Interviewer: The target is a DUF4440 domain-containing protein from Pseudomonadota: MTTQKDIMELERRFWQAMVDMDVDTAISLLDRDSVSVSGGGIHAFTPDEYKAMALAGDGRITAFEFSDERVIFPTPDVAVASYRADQSFTVGGERHDMVVYDTTTWVRKNGAWVASAHTETPRQPAS

The starting nanobody, numbered sequentially along its chain, is: EVQVVESGGGLVQPGGSLRLSCAASGFPPTSFIFAIGWYRQAPGNQHERVAIIKIDGSTKYPDSVKGRFTISRDNAKNTGYLQMNSLKSEDTAVYYCATIITTLGFILNSYWGQGTQVTVSS

Computed backbone of the complex, before any changes:
């Protein structure tokens, strides 16, 4: 029986792969076709397209911490993880911090969980 | 293709003011500007960041310009501004705008303009 803790471990494994620049682990957790949605729009991609994009970027995530985690199971084979991520990254030789509110839809296929959809909302400015 | 274009540089007397603008365009779908930064470089020196503003509205300034420079951004226009007040001769430099763009939430790139000259002399 897959638990909420098990799903958040998959989420952490994906984020840790980004920190480690371990593209092979990251793509192993992706569905054949995945979609990302943010304020910049909707982007469908394959694991090969993810790999190409990840290798072409000039920055990297260096640290993250999840909080406010919640996982729901609409069916036993579908999990929707939601969480706050406090992340650090570097680009152009400079370090930055960013807070995002994210969801990931995980789907169990052939005995393995894969990420099929991801949403990311950056924390809004204080008025 | 991403383009970053600065404007508003020029010659000003000590104690004067200038407002720099930074317009960014040509973004891929699903991308957004995480941060806009202003950097300056005088001949023979390393570049120095003089202001940065993040998408959440937070800002940072080094002590050398704090209280004199104010950064702002208009997210709808993908434009940043640097208001420079109480200018000093040591502020003379080429000023560059840099944007940090995220795509899909995890691809990180920075793009730089060609620079605009600011000269403060009596």
């Amino acid at each position: 029986m897959t638990t909420q803790k098990d799903i958040m471990e998959l989420e952490r494994r994906f984020w840790q792969a980004m920190v480690d620049m371990d593209v092979d682990t990251a793509i192993s957790l992706l569905d054949r076709d995945s979609v990302s949605v943010s304020g910049g729009g909707i982007h469908a991609f394959t694991p090969d397209e993810y790999k190409a994009m990840a290798l072409a970027g000039d920055g990297r995530i260096t640290a993250f911490e999840f909080s406010d985690e919640r996982v729901i199971f609409p069916t036993p084979d579908v999990a929707v993880a939601s969480y706050r991520a406090d992340q650090s990254f570097t680009v152009g030789g400079e370090r930055h911090d960013m807070v995002v509110y994210d969801t990931t839809t995980w789907v169990r296929k052939n005995g393995a969980w894969v990420a099929s959809a991801h949403t990311e909302t950056p924390r809004q400015p204080a008025s | 293709e991403v383009q970053v274009v600065e404007s508003g540089g020029g010659l000003v007397q000590p104690g004067g003011s200038l407002r720099l603008s930074c317009a960014a365009s040509g973004f891929p779908p699903t991308s957004f500007i995480f941060a806009i930064g202003w950097y300056r470089q005088a001949p023979g020196n390393q570049h120095e960041r003089v202001a940065i503003i993040k998408i959440d509205g937070s800002t940072k300034y080094p002590d050398s310009v704090k209280g004199r420079f104010t950064i702002s951004r208009d997210n709808a226009k993908n434009t940043g501004y640097l208001q420079m007040n109480s200018l000093k001769s040591e502020d003379t430099a080429v000023y560059y705008c840099a944007t940090i763009i995220t795509t899909l939430g995890f691809i990180l790139n920075s793009y730089w303009g060609q620079g605009t000259q600011v000269t403060v002399s009596s």

Designer: All structures and binding effects here are computed rather than measured.

Interviewer: Would I55V/L104F/N109T make the binder better?

Designer: Probably not; it looks worse, so the start remains the working design. There, binder Leu104 rests against target His43, Phe45 and Met53, Asn109 meets target Asp58, and Ile55 grazes target Pro122 and Pro125. The candidate cannot be placed reliably, so its contacts offer no explanation.

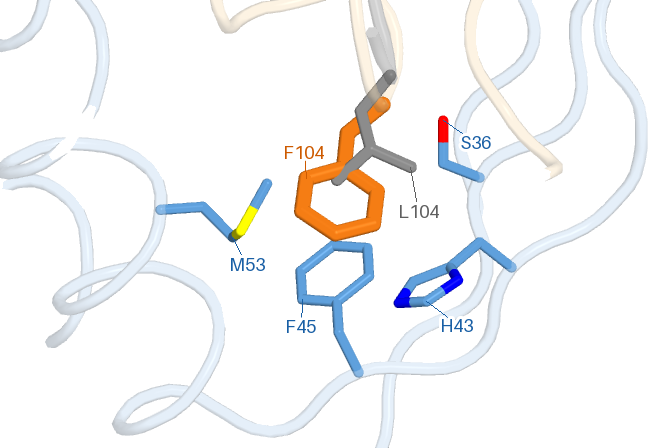
L104F beside target Ser36, His43, Phe45 and Met53, with the old side chain gray, the new one orange and target residues blue. Dashes in these pictures mark polar contacts in a single prediction; the text goes by what most predictions agree on, which may be fewer bonds.

Interviewer: Could F34Y/I100V/L108I cost the binder some of its grip?

Designer: No, the predicted grip stays as before, and none is kept. Binder Tyr34 retains the contacts with target Phe89, His96 and Met98, adding a hydrogen bond to the Asp97 backbone. Binder Val100 trades target His96 for Phe89, while Ile108 loses target Arg60 but keeps its backbone bonds. These conservative replacements seem to cover much the same surface.

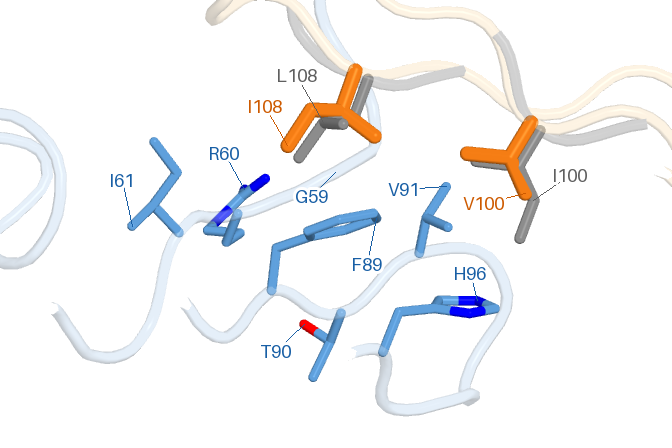
L108I and I100V near target Gly59, Arg60, Phe89, Val91 and His96.

Interviewer: Is the N109E candidate predicted to be the better binder?

Designer: No, it is predicted comparable, so asparagine stays. This CDR3 residue shifts from target Asp58 to Gly57, and its new negative charge gains no salt bridge.

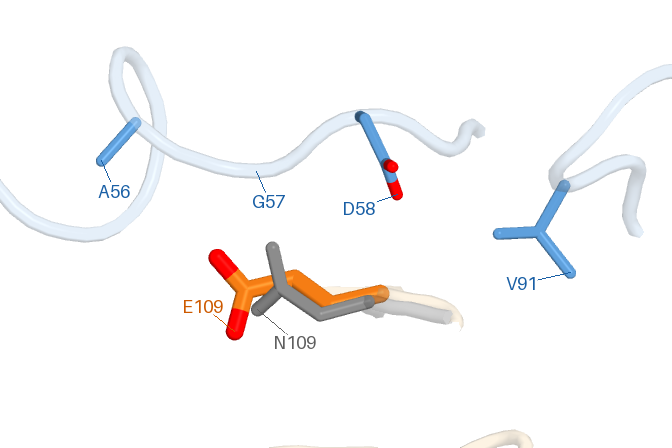
N109E beside target Ala56, Gly57, Asp58 and Val91.

Interviewer: Would D56L improve the binder?

Designer: Probably not; it looks far worse and is dropped. Asp56 in CDR2 only brushes target Arg123, Gln124 and Pro125, and the leucine candidate has no dependable binding arrangement. Such light contacts do not explain so large a loss.

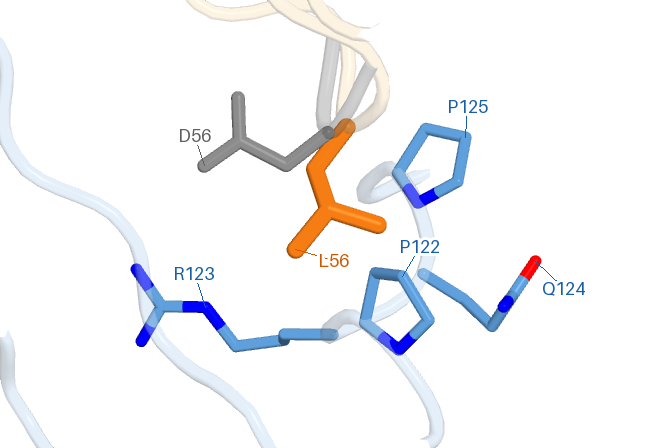
D56L laid onto the working design's pose, near target Pro122, Arg123, Gln124 and Pro125.

Interviewer: Could G57M/I107L/S110Y loosen the grip?

Designer: Yes, the predicted grip loosens greatly, so the start stands. In it, binder Gly57 skims target Pro125, Ile107 lies against target Met53, and the Ser110 backbone bonds to target Asp58. Two replacements add considerable bulk, but without a trustworthy structure, crowding is only a guess.

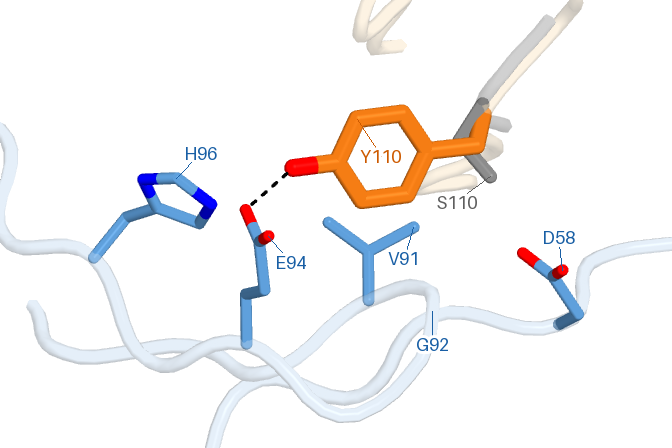
S110Y near target Asp58, Val91, Gly92, Glu94 and His96.

Interviewer: Is T30G predicted to bind better?

Designer: Yes, predicted far better, and it enters the working design. Thr30 in CDR1 leans on target Ile42 and His43. Glycine gives that up, keeps the backbone bond with target Gly40 and adds one to Ser38. The backbone of binder Pro29 now bonds to target His43. Farther away, binder Ile100 gains target Phe89, and Phe106 exchanges target Tyr50 for Phe14. Removing the side chain may let the loop settle closer and bond through its backbone.

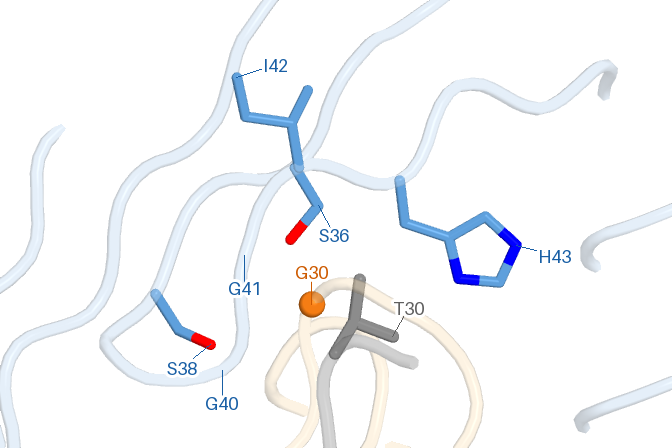
T30G beside target Ser38, Gly40, Ile42 and His43.

Interviewer: Would F32Y make the binder better?

Designer: Probably, yes, and it is carried forward. Binder Phe32 sits against target Met98 and Pro122. Tyrosine keeps both, reaches target Ser38 and Glu120, and hydrogen-bonds to that glutamate. The likely benefit is a hydroxyl that serves the carboxylate while the ring still covers the nonpolar surface.

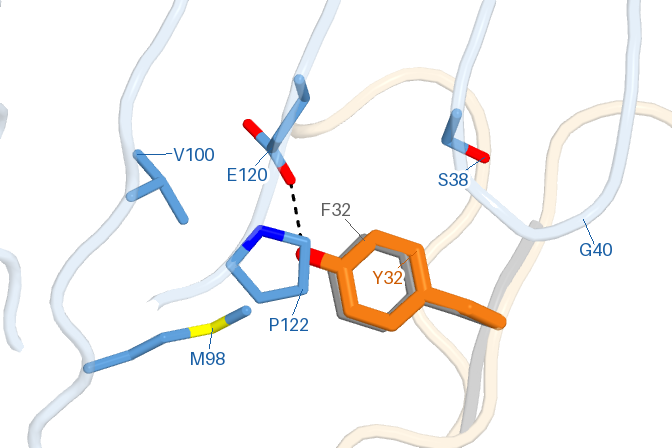
F32Y among target Ser38, Met98, Glu120 and Pro122.

Interviewer: Could Y32E cost it some grip?

Designer: Yes, the modelled grip loosens, so tyrosine stays. Glutamate touches target Gly39 and bonds to its backbone, but abandons all the ring's partners. Binder Leu104 also loses target Tyr50. An acid probably covers target Met98 and Pro122 poorly, and may be repelled by Glu120.

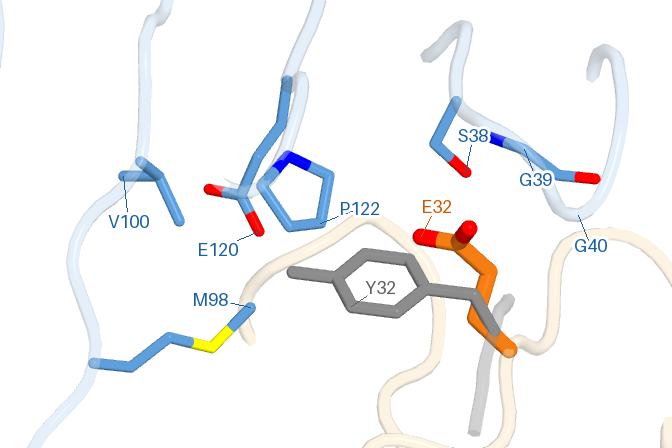
Y32E near target Gly39, Met98, Glu120 and Pro122.

Interviewer: Is L108I alone predicted to be better?

Designer: No, predicted comparable, and it is set aside. This CDR3 side chain exchanges target Arg60 for Val91 while staying against Gly59 and Phe89. Its backbone bonds with target Asp58 and Gly59 persist, so either isomer seems to fit.

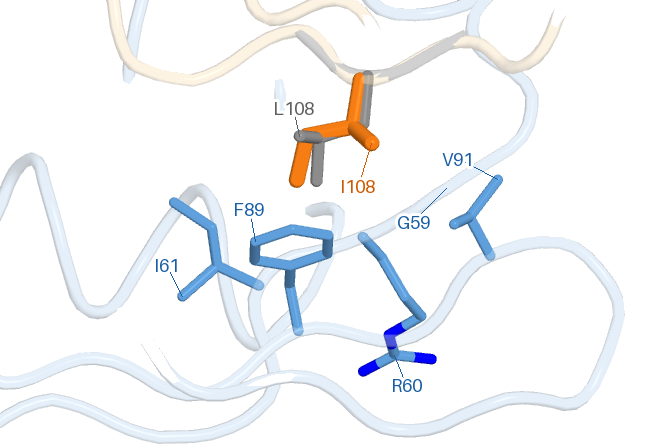
L108I beside target Gly59, Arg60, Ile61, Phe89 and Val91.

Interviewer: Would T102Y help?

Designer: Probably not; it looks worse, and threonine stays. Binder Thr102 hardly reaches target Glu120, whereas tyrosine contacts target Gln87 and Met98 and hydrogen-bonds to Gln87. Those gains do not explain the result, though accommodating a large ring may carry a cost.

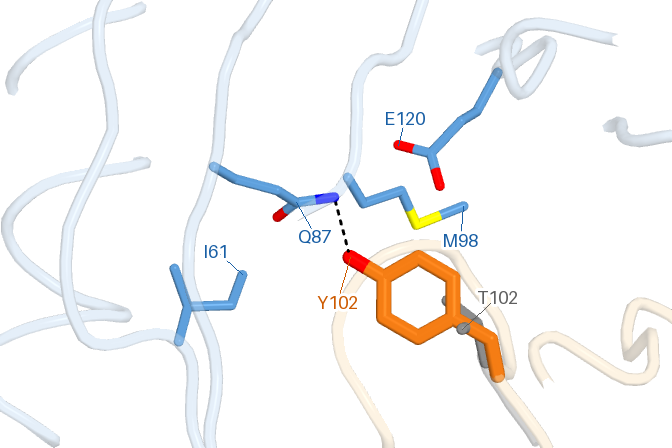
T102Y among target Ile61, Gln87, Met98 and Glu120.

Interviewer: Could S110Q weaken the hold on the target?

Designer: No, the computed hold stays about the same, as does the working design's sequence, which keeps serine. Glutamine preserves the backbone bond to target Asp58 and reaches Val91. Neighbouring binder Asn109 swaps its bond to the target's Asp58 backbone for bonds to that side chain and the Ala56 backbone, with no evident net benefit.

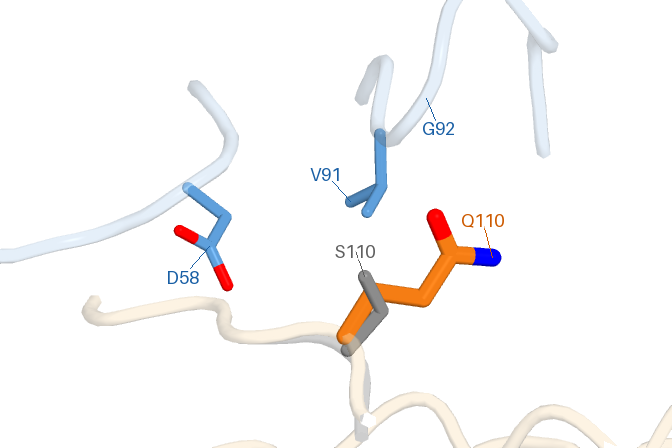
S110Q near target Asp58, Val91 and Gly92.

Interviewer: Is the F106G candidate predicted to be the better binder?

Designer: No, predicted comparable, and phenylalanine is retained. Binder Phe106 nestles among target Phe14, Trp15, Met18, Ile61 and His118, while glycine merely grazes Met18 and Ile61. Losing so much hydrophobic contact would normally be expected to hurt, and the contacts do not explain why it is tolerated.

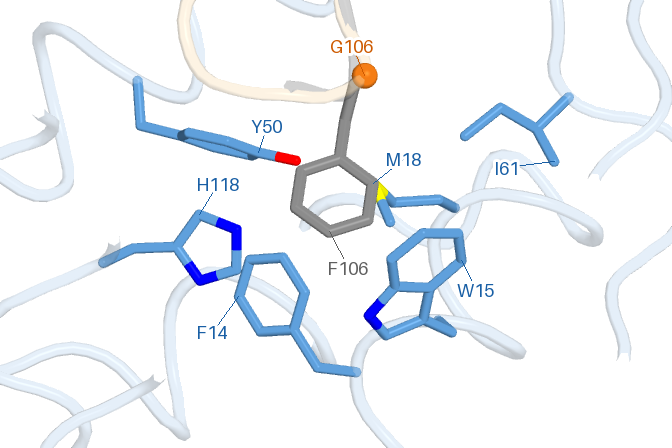
F106G among target Phe14, Trp15, Met18, Ile61 and His118.

Interviewer: Would I100V/L104K/L108F make it better?

Designer: Probably not; it looks far worse and is discarded. Binder Val100 trades target His96 for Val91. Lys104 loses target His43 and Tyr50, and Phe108 shifts its packing from target Gly59 and Arg60 to Ile61, keeping Phe89. Binder Ile107 also loses target Tyr50, although Gly105 gains a bond to target Glu120. A charge beside nonpolar target Phe45 and Met53 could be costly, as could the larger ring, but the effects cannot be separated.

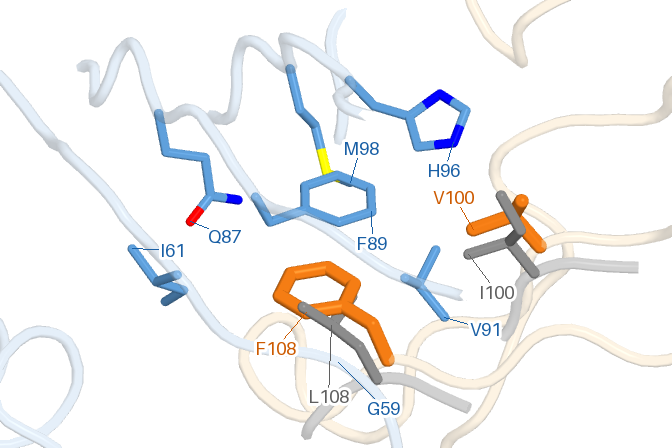
L108F and I100V near target Gly59, Ile61, Phe89, Val91 and His96.

Interviewer: Could T102I/L108I/S110Q cost the binder some grip?

Designer: No, the predicted grip tightens, and all three join the working design. Binder Ile102 rests on target Met98, where threonine only brushed Glu120. Ile108 and Gln110 both reach target Val91, and binder Asn109 rearranges its bonds as with S110Q alone. A modest hydrophobic side chain plausibly suits the methionine. The other two replacements look neutral singly, but T102I is not seen alone, so the gain belongs to the combination.

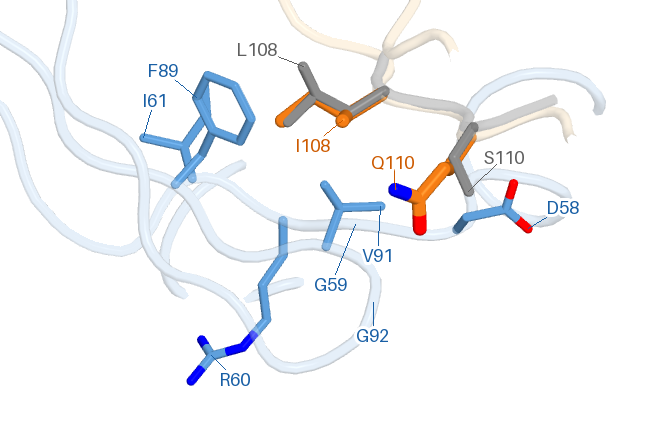
L108I and S110Q beside target Asp58, Gly59, Arg60, Phe89 and Val91.

Interviewer: Is F34W/G57L/L104V predicted to bind better?

Designer: No, predicted comparable, so none is adopted. Binder Trp34 covers the same target Phe89, His96 and Met98, and Leu57 makes fuller contact with target Pro125. Val104 keeps leucine's partners and adds target Ser36. Binder Arg49 gains packing against target Glu94, while Ile108 loses target Arg60. The hydrophobic character of the main contacts survives, which may explain the tolerance.

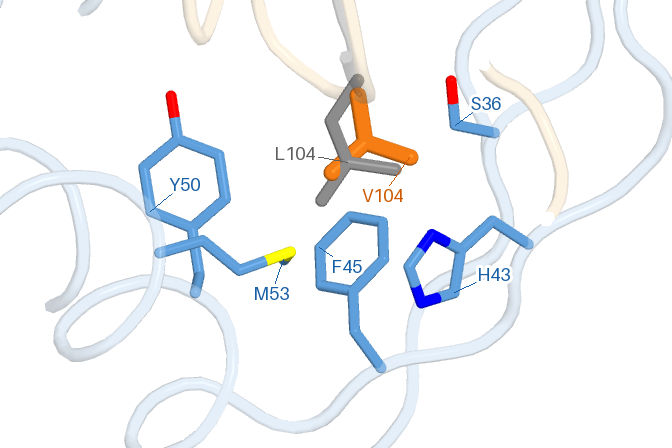
L104V among target Ser36, His43, Phe45, Tyr50 and Met53.

Interviewer: Would S31Y improve the binder?

Designer: Probably not; it looks unchanged, and serine stays. Binder Ser31 skims target Ser38 and Gly40, whereas Tyr31 bonds to both through its backbone and lies against Gly40. Binder Ile102 gains target Phe89, but Pro29 and Tyr32 lose packing against target His43 and Ser38, respectively. The gains and losses may cancel.

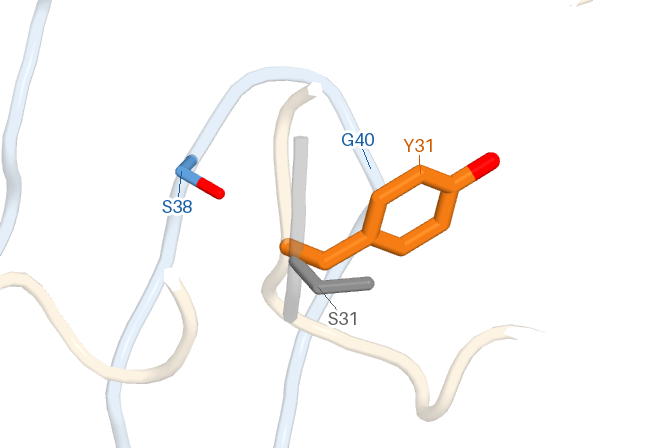
S31Y beside target Ser38 and Gly40.

Interviewer: Could I100V by itself loosen the grip?

Designer: No, the expected grip stays as before, and isoleucine remains. The shorter valine loses target His96 but keeps Phe89 and Val91, which seems sufficient. Meanwhile, binder Ile102 picks up target Phe89, and Arg49 settles against target Glu94.

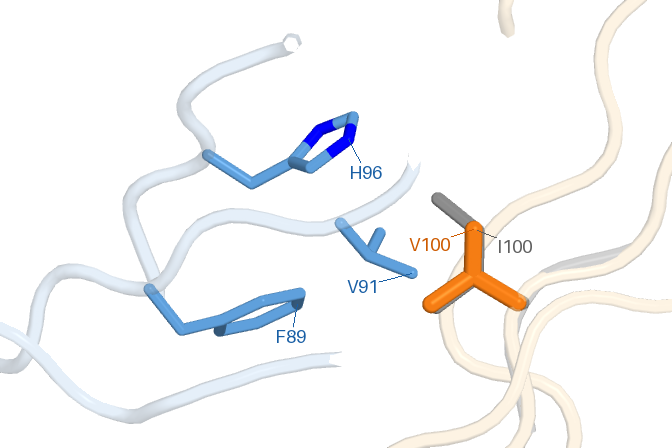
I100V near target Phe89, Val91 and His96.

Interviewer: Is P29N/Y32W/I52V predicted to be the better binder?

Designer: No, predicted worse, so the working design stands. Binder Asn29 preserves proline's contacts with target His43, and Val52 loses a faint touch on target His96. Trp32 keeps target Met98 and Pro122 but loses Ser38 and the Glu120 bond. Binder Leu104 also loses target Tyr50, and Asn109 its bond to target Ala56. A cost from the missing hydroxyl would fit the other replacements at position 32, though this candidate does not isolate it.

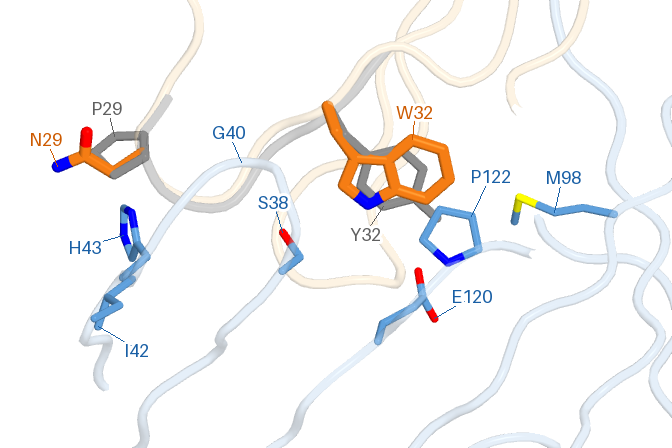
Y32W and P29N near target Ser38, His43, Met98, Glu120 and Pro122.

Interviewer: Which design comes out best overall?

Designer: The one carrying T30G/F32Y/T102I/L108I/S110Q, predicted to bind far better than the start, with a confidently modelled interface: EVQVVESGGGLVQPGGSLRLSCAASGFPPGSYIFAIGWYRQAPGNQHERVAIIKIDGSTKYPDSVKGRFTISRDNAKNTGYLQMNSLKSEDTAVYYCATIIITLGFIINQYWGQGTQVTVSS

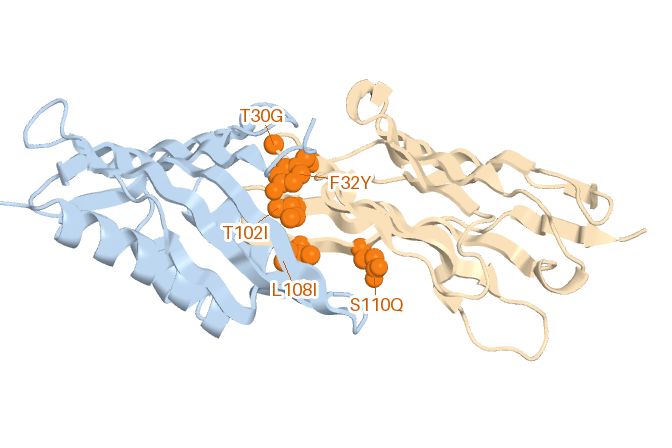
The whole final complex, with the target pale blue, the binder pale orange and side chains that differ from the start as orange spheres.

Interviewer: What does this target want from a binder?

Designer: In CDR1, the predictions favor glycine at 30, bonding through its backbone to target Ser38 and Gly40, and tyrosine at 32, covering target Met98 and Pro122 while bonding to Glu120. An aromatic ring at binder position 34 meets target Phe89, His96 and Met98.

In CDR3, they favor medium-sized aliphatic side chains at 100, 102 and 108, facing target Phe89, Val91 and Met98, and at 104, facing target Phe45, Tyr50 and Met53. Binder Ile102, Ile108 and Gln110 are favored as a set, while Phe106 appears dispensable despite its contacts. The best design also retains backbone bonds to target Asp58 and Gly59, pairs framework Tyr39 and Arg49 with target Glu94, and bonds binder Lys54 to the target's Asp97 backbone.

The predictions disfavor glutamate at binder position 32, leucine at 56 and tyrosine at 102. Tryptophan at 32, lysine or phenylalanine at 104, phenylalanine at 108 and tyrosine at 110 deserve caution too, though the evidence against them comes only from combined replacements.